# Changing an antibody Fv against GroES

The target was the bacterial co-chaperonin GroES: MSLNIKPLGDRVVVEAAAAEEKTASGIIIPDTAKEKPQVGTIVAVGPGRAADTGTVIAPTVKVGDKVLYGKYAGTETSYEGKEYLIMRESDIYAVL

The starting antibody, numbered sequentially along each chain, was: VH: QVQLQQSGPGLVKPSGTLSLTCAVSGASISPNNVYSWVRQSPGRGLEWIGGIYHSGKANYSPSLKSRVTMSVDQPKNQFSLHLTSVTAADTAVYYCARISPLSAYWGQGTLVTVSS VL: DIQLTQSPSSLSVSVGDRVTITCRASQAIGNDLAWYQQKPGKAPKLLLYAADRLQSGVPSRFSGSGSGTDFTLTISSLQPEDFATYYCQHGLHKMFFGGGTKVEIK

Predicted starting complex, target first:
Amino acid sequence: MSLNIKPLGDRVVVEAAAAEEKTASGIIIPDTAKEKPQVGTIVAVGPGRAADTGTVIAPTVKVGDKVLYGKYAGTETSYEGKEYLIMRESDIYAVL
Amino acid sequence: QVQLQQSGPGLVKPSGTLSLTCAVSGASISPNNVYSWVRQSPGRGLEWIGGIYHSGKANYSPSLKSRVTMSVDQPKNQFSLHLTSVTAADTAVYYCARISPLSAYWGQGTLVTVSS
Amino acid sequence: DIQLTQSPSSLSVSVGDRVTITCRASQAIGNDLAWYQQKPGKAPKLLLYAADRLQSGVPSRFSGSGSGTDFTLTISSLQPEDFATYYCQHGLHKMFFGGGTKVEIK
């Protein structure tokens, strides 16, 4: 029912939009982006990055967010026959 | 681990129909991937035939579009190629593949000979 | 449609040599360029994607560079198992292949 992958630290789990769909068309790409952007949905979020002070820096994205990310970002993971991407929050360009 | 296993006849008569099936194991056919067919004639390079999405929507090579169809059978976790009106020029090794931005998985290849 | 032009079409080299293969796209394709290795009787094997990123399990002697229209595959010190044909490839929804570069033993 719910996704049972629990990312660590500042990692997030993304479900990519269907390959058939045209992604990011008409969206302005930041100058710092080296890859064509893709659209996906956040399906799990880690607890956040630990700062040098020991404070946890909370993630800026949440489950359900529709996001723009780098086409080649992350690592493919298969879970219960379904495909996900695990990436760092810094791979996310924007919440849509 | 994802594996692609091809099946189908290796000999087809001229003017007949070439039909191949690719069975996917280790993962379901999913919206995130493109399921493609590529062929390689003896002594020639790789030629893309077409690609099909999970939904059954497909893109075909312009040079083959009039003769090619593809299909997806989600319950069987398979996708298929049909090429009609074959001639000797269609003799080649045919590969299926599952393609994503980060990975590519290929079938073992099937030599299809078009001969009387 | 995009055309990929590989050069050279073949190389005659020795074990230990540095090998360089180039691929030129007919129009700019960003970094959407993959490299494949194919041995006789075998399916193509993905070596690199996104122009310069090694696929898991690919030895570090393989590297890629380039963006836009001009791309390079480099084998820093050729090993006996590297004698094969190499293809560049662009595209996800439609696939475009270079003509291939056959790397043969001198």
């Amino acid at each position: 029912m719910s996704l049972n992958i629990k990312p660590l630290g500042d990692r997030v789990v993304v479900e990519a939009a269907a390959a058939e769909e045209k992604t990011a068309s008409g969206i302005i790409i930041p100058d710092t982006a080296k890859e064509k952007p893709q659209v996906g949905t956040i399906v799990a979020v880690g607890p956040g990055r630990a700062a040098d002070t020991g404070t946890v820096i909370a993630p800026t994205v949440k489950v359900g967010d529709k996001v723009l990310y780098g086409k080649y970002a992350g690592t493919e993971t298969s879970y219960e026959g379904k495909e996900y991407l695990i990436m760092r929050e810094s791979d996310i360009y924007a919440v849509l | 681990q994802v594996q692609l296993q091809q099946s189908g006849p290796g000999l087809v008569k001229p003017s007949g129909t070439l039909s191949l099936t690719c069975a996917v194991s280790g993962a379901s056919i999913s919206p995130n991937n493109v399921y493609s067919w590529v062929r390689q004639s003896p002594g020639r390079g790789l030629e893309w035939i077409g690609g099909i999405y999970h939904s059954g929507k497909a893109n075909y090579s312009p040079s083959l579009k009039s003769r090619v169809t593809m299909s997806v059978d989600q319950p069987k976790n398979q996708f298929s190629l049909h090429l009609t009106s074959v001639t000797a020029a269609d003799t080649a090794v045919y590969y299926c593949a599952r393609i994503s931005p980060l990975s590519a998985y290929w079938g073992q290849g099937t030599l299809v000979t078009v001969s009387s | 449609d995009i055309q990929l032009t590989q050069s050279p079409s073949s190389l005659s080299v020795s074990v230990g040599d540095r090998v360089t293969i180039t691929c030129r796209a007919s129009q700019a394709i960003g970094n959407d360029l993959a490299w494949y290795q194919q041995k006789p009787g075998k399916a193509p094997k993905l070596l690199l994607y996104a122009a310069d990123r090694l696929q898991s399990g690919v030895p570090s002697r393989f590297s890629g560079s380039g963006s836009g229209t001009d791309f390079t595959l480099t084998i820093s010190s050729l090993q006996p198992e590297d004698f094969a044909t190499y293809y560049c490839q662009h595209g996800l929804h439609k696939m475009f292949f270079g003509g291939g570069t056959k790397v043969e033993i001198k």

All structures and outcomes here were predicted by computation, and none was measured in an experiment.

Candidate 1 had threonine in place of heavy Ser30, which made no lasting target contact. Its predicted grip on the target neither tightened nor loosened, and serine stayed. Threonine only grazed target Gly81 and Glu83, so its extra methyl group probably buried little surface.

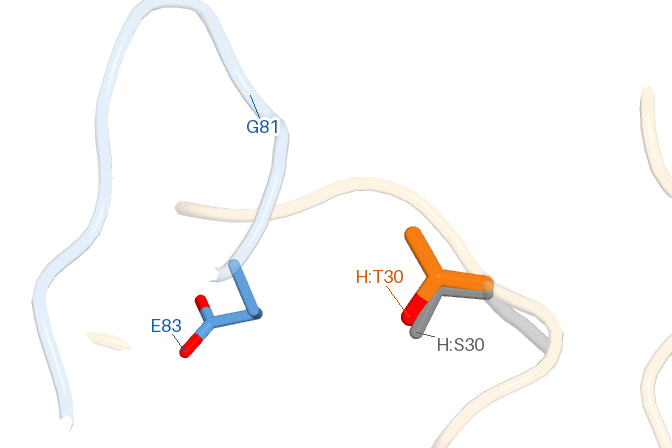
Threonine (orange) in place of heavy Ser30 (gray) near target Gly81 and Glu83 (blue), with the old binder laid onto the new pose. Only one of the repeated predictions is pictured each time, with dashes for its possible hydrogen bonds; the text goes by what most predictions agree on, which may be fewer bonds.

Candidate 2 had glutamate in place of heavy Ser28, phenylalanine in place of heavy Leu102 and asparagine in place of light Asp32. Ser28 had shared a backbone hydrogen bond with target Gly81, Leu102 had rested against target Tyr72 and Glu76, and Asp32 had salt-bridged target Lys71 and hydrogen-bonded Tyr72. Once these changes were made, the modelled interaction was severely undermined. No reliable pose emerged, leaving crowding and lost charge pairing as possible causes.

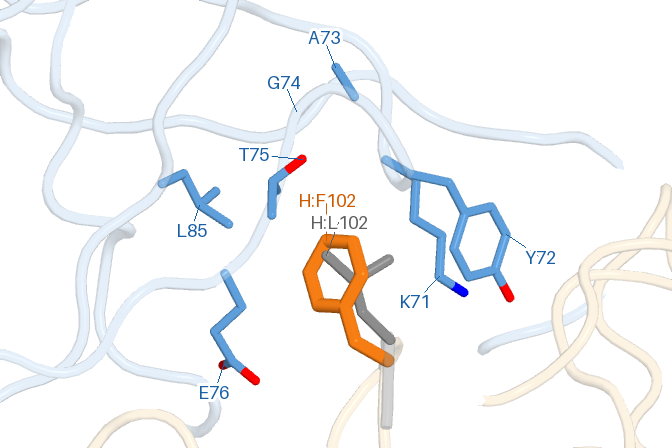
Phenylalanine in place of heavy Leu102, with target Lys71, Tyr72 and Glu76.

Candidate 3 had isoleucine in place of heavy Ala27, arginine in place of heavy Pro31 and valine in place of heavy Ser100. Ala27 had brushed target Ser78 and Glu83, Pro31 had lain against target Ala18 with a backbone hydrogen bond to Ala19, and Ser100 had hydrogen-bonded target Glu76. When these entered the parent sequence, the best design so far, predicted binding was weakened. Isoleucine met target Glu83, and arginine kept proline's contacts while pairing with target Glu21. Valine, lacking a hydroxyl, lost the Glu76 bond, which may have outweighed those gains.

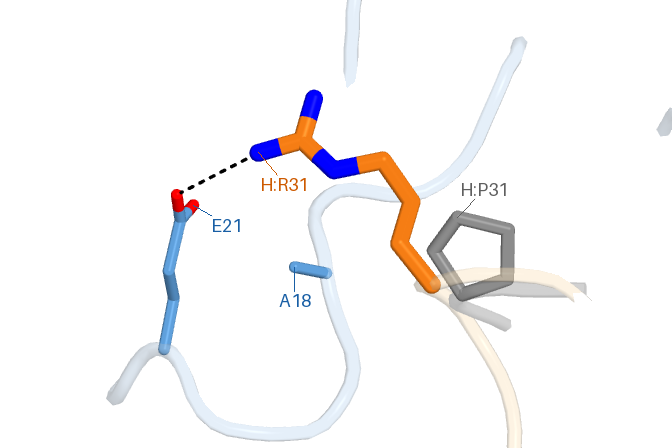
Arginine in place of heavy Pro31, with target Ala18 and Glu21.

Candidate 4 had arginine in place of heavy Tyr53, which had covered target Ala19 and Glu20. The computed grip loosened. Arginine scarcely reached Ala19, and heavy Ser55 lost its hydrogen bond to Glu20, suggesting that the flat ring had also steadied its neighbour.

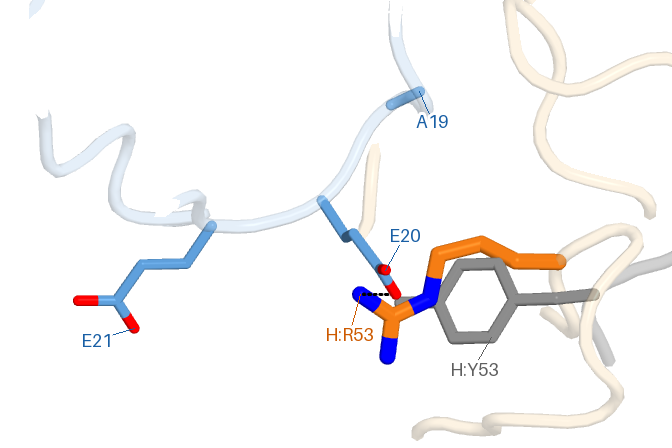
Arginine in place of heavy Tyr53, with target Ala19, Glu20 and Glu21.

Candidate 5 had leucine in place of heavy Gly26, which had skimmed target Ser78, and arginine in place of heavy Pro31, the partner of target Ala18 and Ala19. Once both were made, the predicted interaction was preserved, and neither was kept. Leucine found no steady partner, while arginine retained proline's contacts and bridged to target Glu15, apparently for little net gain.

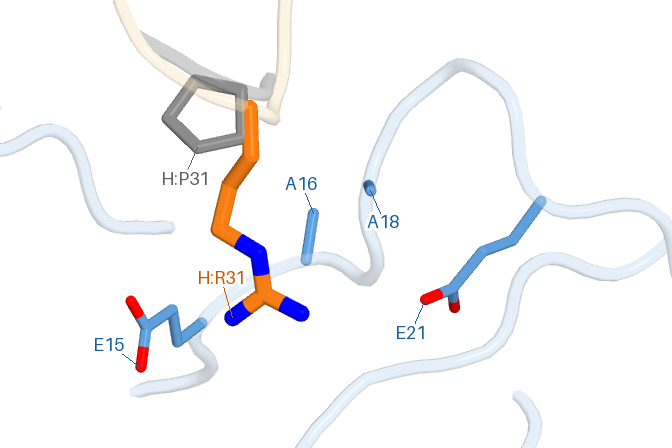
Arginine in place of heavy Pro31, with target Glu15, Ala18 and Glu21.

Candidate 6 had tyrosine in place of heavy Asn32, serine in place of heavy Ile99 and aspartate in place of light Asn31. Asn32 had grazed target Ala16, Ala17, Ala19 and Glu83, Ile99 had made no stable contact, and Asn31 had leaned on target Tyr72. When these were introduced, predicted binding improved, and all three joined the parent sequence. Tyrosine packed against target Ala16, Glu76 and Leu85 and hydrogen-bonded Glu76. Serine stayed off the target, and aspartate only brushed target Lys34 and Tyr72. The ring's greater reach offered a plausible explanation, although no change was tested alone.

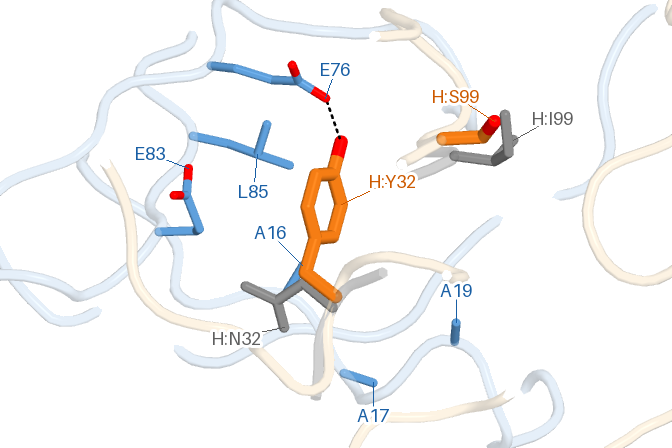
Tyrosine and serine in place of heavy Asn32 and Ile99, with target Ala16, Glu76 and Leu85.

Candidate 7 had lysine in place of heavy Ser30, now lightly touching target Glu83, and arginine in place of heavy Leu102, seated on target Tyr72 and Glu76. The predicted grip loosened sharply. The complex could not be placed with confidence, but a long, charged side chain may have suited leucine's site poorly.

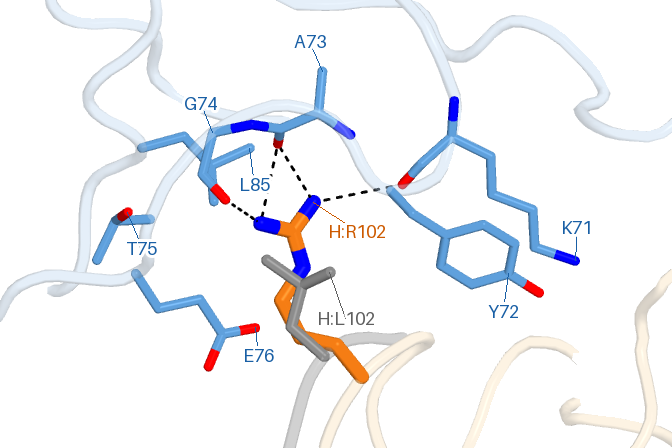
Arginine in place of heavy Leu102, with target Lys71, Tyr72 and Glu76.

Candidate 8 had leucine in place of light Arg53, which had salt-bridged target Glu35, packed against target Tyr72 and hydrogen-bonded its backbone. Once this change was made, the modelled interaction was preserved, and arginine stayed. Leucine merely grazed Tyr72, so arginine's bonds seemed dispensable, perhaps because water competed for them.

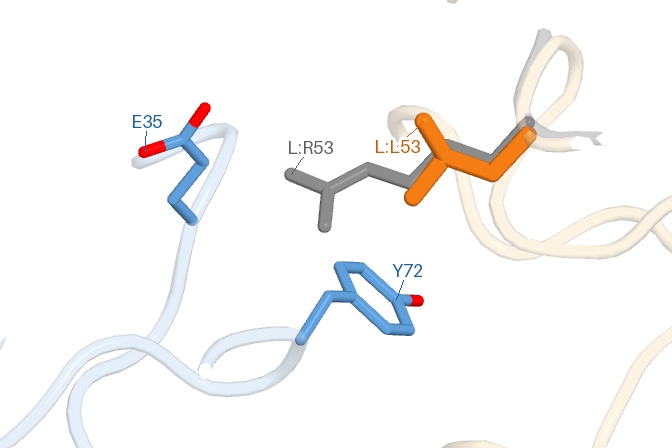
Leucine in place of light Arg53, with target Glu35 and Tyr72.

Candidate 9 had aspartate in place of light Leu92, which had no regular target partner. When it was introduced, predicted binding improved, and the change was carried forward. Aspartate formed salt bridges with target Lys22 and Lys71, while light Asp32 gained a bridge to target Lys36 and a hydrogen bond to target Tyr72. Negative charge probably complemented this lysine-rich patch.

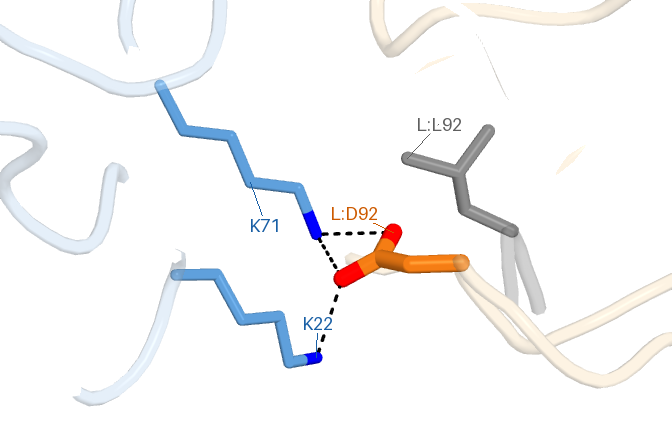
Aspartate in place of light Leu92, with target Lys22 and Lys71.

Candidate 10 had threonine in place of heavy Ser28, now only skimming target Gly81, and lysine in place of heavy Ser100, which had hydrogen-bonded target Glu76. The computed grip loosened greatly. Threonine bonded to Gly81 and lysine bridged to target Glu76 and Glu83, but heavy Tyr32 lost its hold on Glu76. Lysine's length may have disrupted a better arrangement despite its attractive charge.

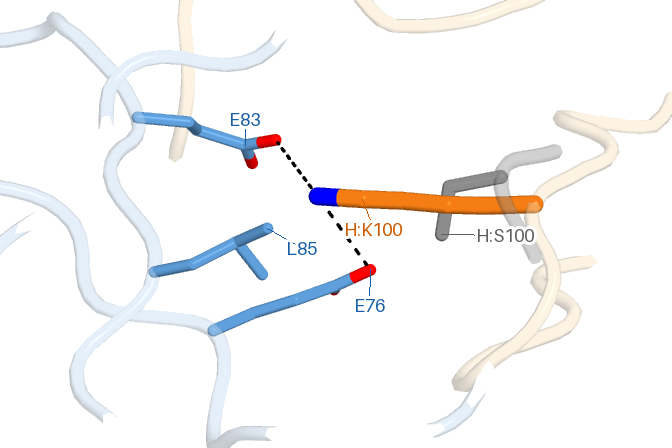
Lysine in place of heavy Ser100, with target Glu76, Glu83 and Leu85.

Candidate 11 had tyrosine in place of heavy Ser55, which had hydrogen-bonded target Glu20. Once this change was made, the predicted interaction was badly undermined. The ring lay against Glu20 without that bond, and heavy Lys57 lost contact with the same glutamate. Tyrosine probably held its hydroxyl too far out to substitute for serine's.

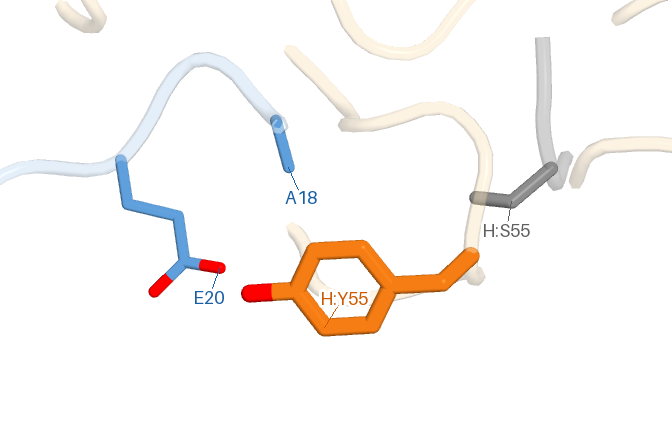
Tyrosine in place of heavy Ser55, with target Ala18 and Glu20.

Candidate 12 had lysine in place of heavy Tyr53, glycine in place of heavy Ser103 and threonine in place of light Asp92. The old residues had, respectively, covered target Ala19 and Glu20, hydrogen-bonded target Glu76, and paired with target Lys22 and Lys71. When the changes were introduced, predicted binding was greatly weakened. No dependable pose resulted, possibly because separate anchors were removed together.

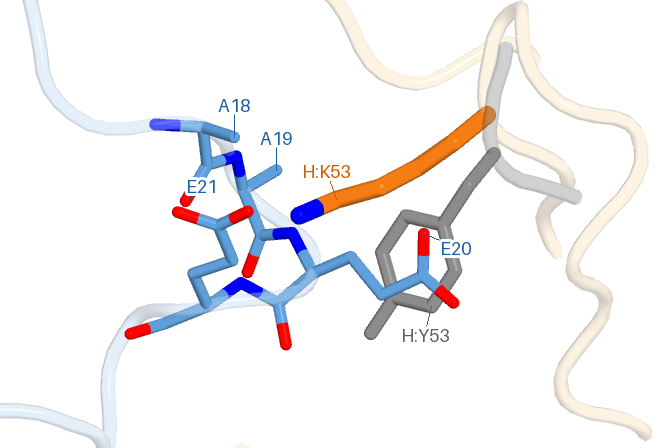
Lysine in place of heavy Tyr53 near target Ala19 and Glu20, with the variant laid onto the earlier design's pose.

Candidate 13 had aspartate in place of heavy Tyr32, then engaging target Ala16, Glu76 and Glu83, and tyrosine in place of light Asp92, the partner of target Lys22 and Lys71. The modelled grip loosened drastically. Both new residues made only glancing contacts. Lost packing, lost salt bridges and an acid placed near target glutamates could each have contributed.

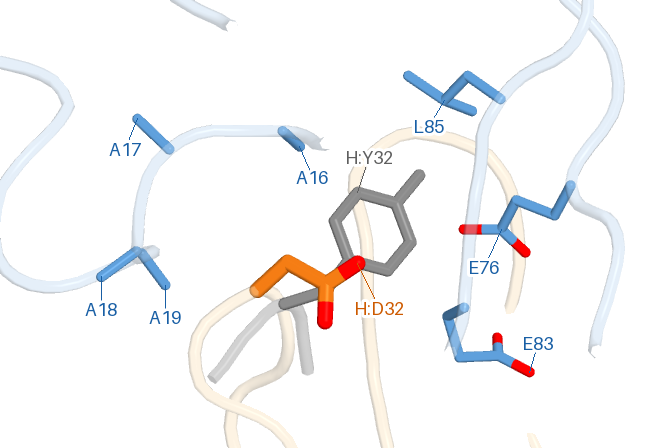
Aspartate in place of heavy Tyr32, with target Ala16, Glu76 and Glu83.

Candidate 14 had aspartate in place of heavy Ser100, a hydrogen-bond partner of target Glu76. Once it was made, the predicted interaction was severely undermined. The pose was uncertain, but exchanging a hydroxyl for a negative charge probably repelled the glutamate.

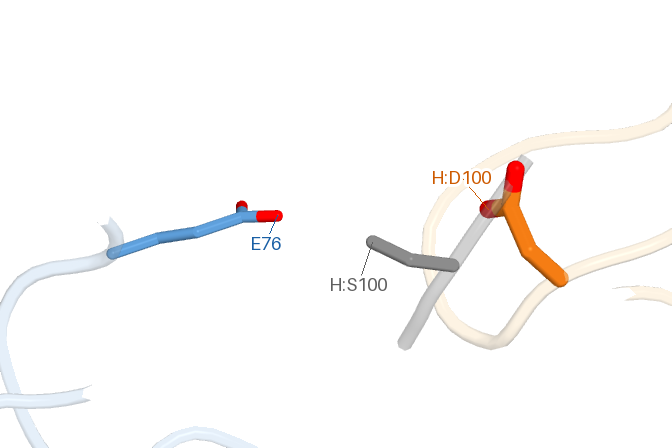
Aspartate in place of heavy Ser100, with target Glu76.

Candidate 15 had leucine in place of heavy Tyr53, arginine in place of heavy Ser103 and serine in place of light Arg53. Their target partners had been, respectively, Ala19 and Glu20; Glu76; and Glu35 and Tyr72. When these were introduced, computed binding was much weaker. Leucine kept tyrosine's partners, the new arginine touched Glu76 without a hydrogen bond, and the new serine lost contact. Because removing light Arg53 had been tolerated earlier, the heavy changes were the likelier causes.

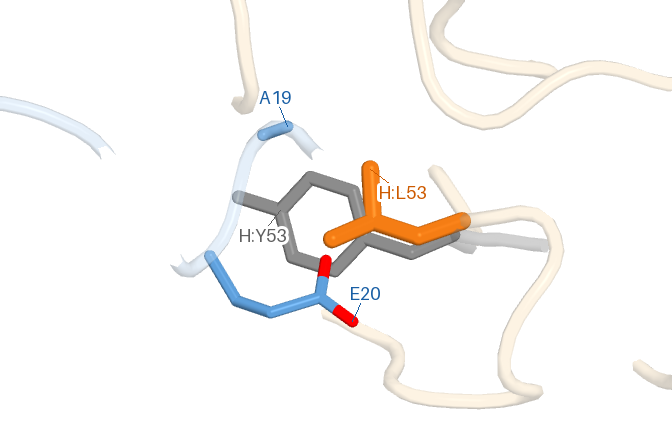
Leucine in place of heavy Tyr53, with target Ala19 and Glu20.

Candidate 16 had phenylalanine in place of heavy Asn33, which had brushed target Ala19 and Glu83, and threonine in place of heavy Ala58, which had no persistent target contact. The predicted grip tightened, and both joined the parent sequence. Phenylalanine packed against Glu83, while threonine stayed off the target. The added packing may have outweighed the loss of heavy Arg98's salt bridge to Glu83, although an indirect effect of threonine remained possible.

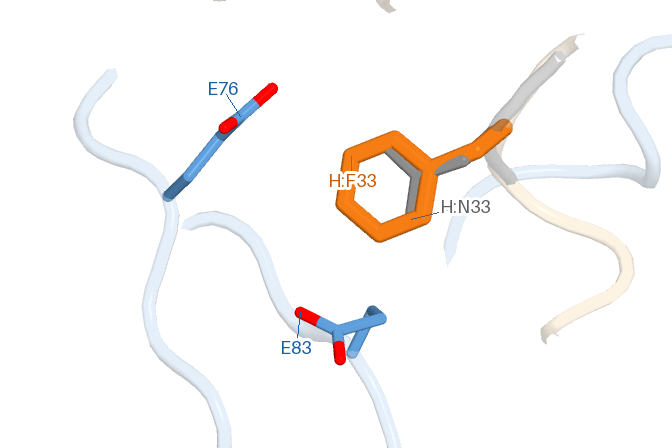
Phenylalanine in place of heavy Asn33, with target Glu76 and Glu83.

Candidate 17 had serine in place of heavy Pro31, which had held target Ala18 and Ala19, and phenylalanine in place of light Arg53, which had bonded to target Glu35 and Tyr72. Once both were made, the modelled interaction was undermined. Serine kept proline's contacts, phenylalanine found no steady partner, and light Asp32 lost its bridge to target Lys36. The contacts did not settle which change was responsible.

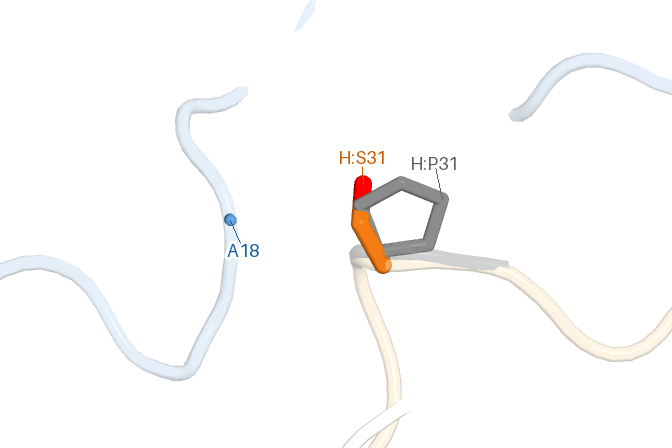
Serine in place of heavy Pro31, with target Ala18.

Candidate 18 had tryptophan in place of heavy Phe33, which had rested on target Glu83. When it was introduced, predicted binding was essentially unchanged, and phenylalanine stayed. Tryptophan kept the packing and added a hydrogen bond to Glu83, which perhaps only replaced one to water.

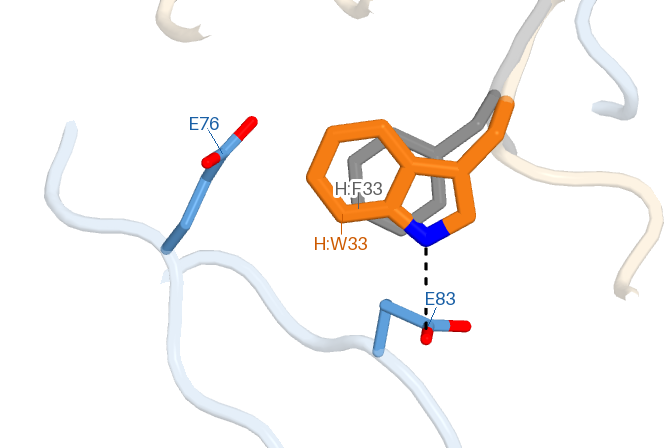
Tryptophan in place of heavy Phe33, with target Glu76 and Glu83.

The best design was candidate 16, predicted to bind far better than the start and modelled with a confident interface. It carried heavy Tyr32, Phe33, Thr58 and Ser99, and light Asp31 and Asp92.

Its sequence was: VH: QVQLQQSGPGLVKPSGTLSLTCAVSGASISPYFVYSWVRQSPGRGLEWIGGIYHSGKTNYSPSLKSRVTMSVDQPKNQFSLHLTSVTAADTAVYYCARSSPLSAYWGQGTLVTVSS VL: DIQLTQSPSSLSVSVGDRVTITCRASQAIGDDLAWYQQKPGKAPKLLLYAADRLQSGVPSRFSGSGSGTDFTLTISSLQPEDFATYYCQHGDHKMFFGGGTKVEIK

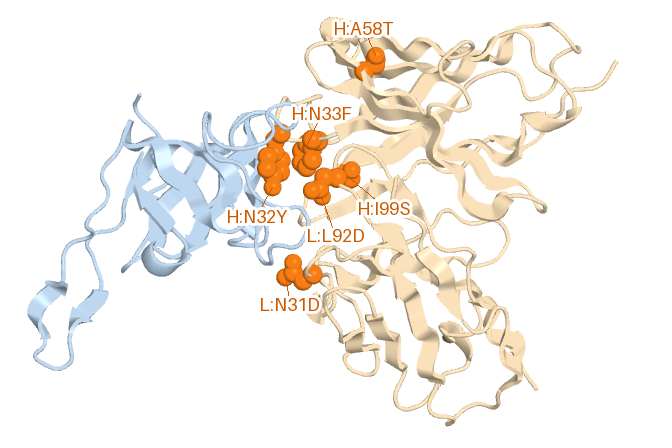
The final complex, with the target pale blue, the binder pale orange and side chains that differ from the start as orange spheres.

The predictions favored aromatic rings at heavy 32 and 33, lying against target Ala16, Glu76 and Glu83, although both arrived alongside other changes. They favored small hydroxyl side chains at heavy 100 and 103 for target Glu76, with heavy Leu102 packed against target Tyr72. Target Ala19 and Glu20 were best served by heavy Tyr53 and Ser55, and the patch around target Lys71 by aspartates at light 32 and 92. The predictions argued against an acid at heavy 100, bulk at heavy 55 and arginine at heavy 53 and, less directly, against long basic side chains at heavy 100, 102 or 103. A new salt bridge was favored where it put an idle position to use beside the target's lysines, but not where it displaced a well-placed hydrogen bond.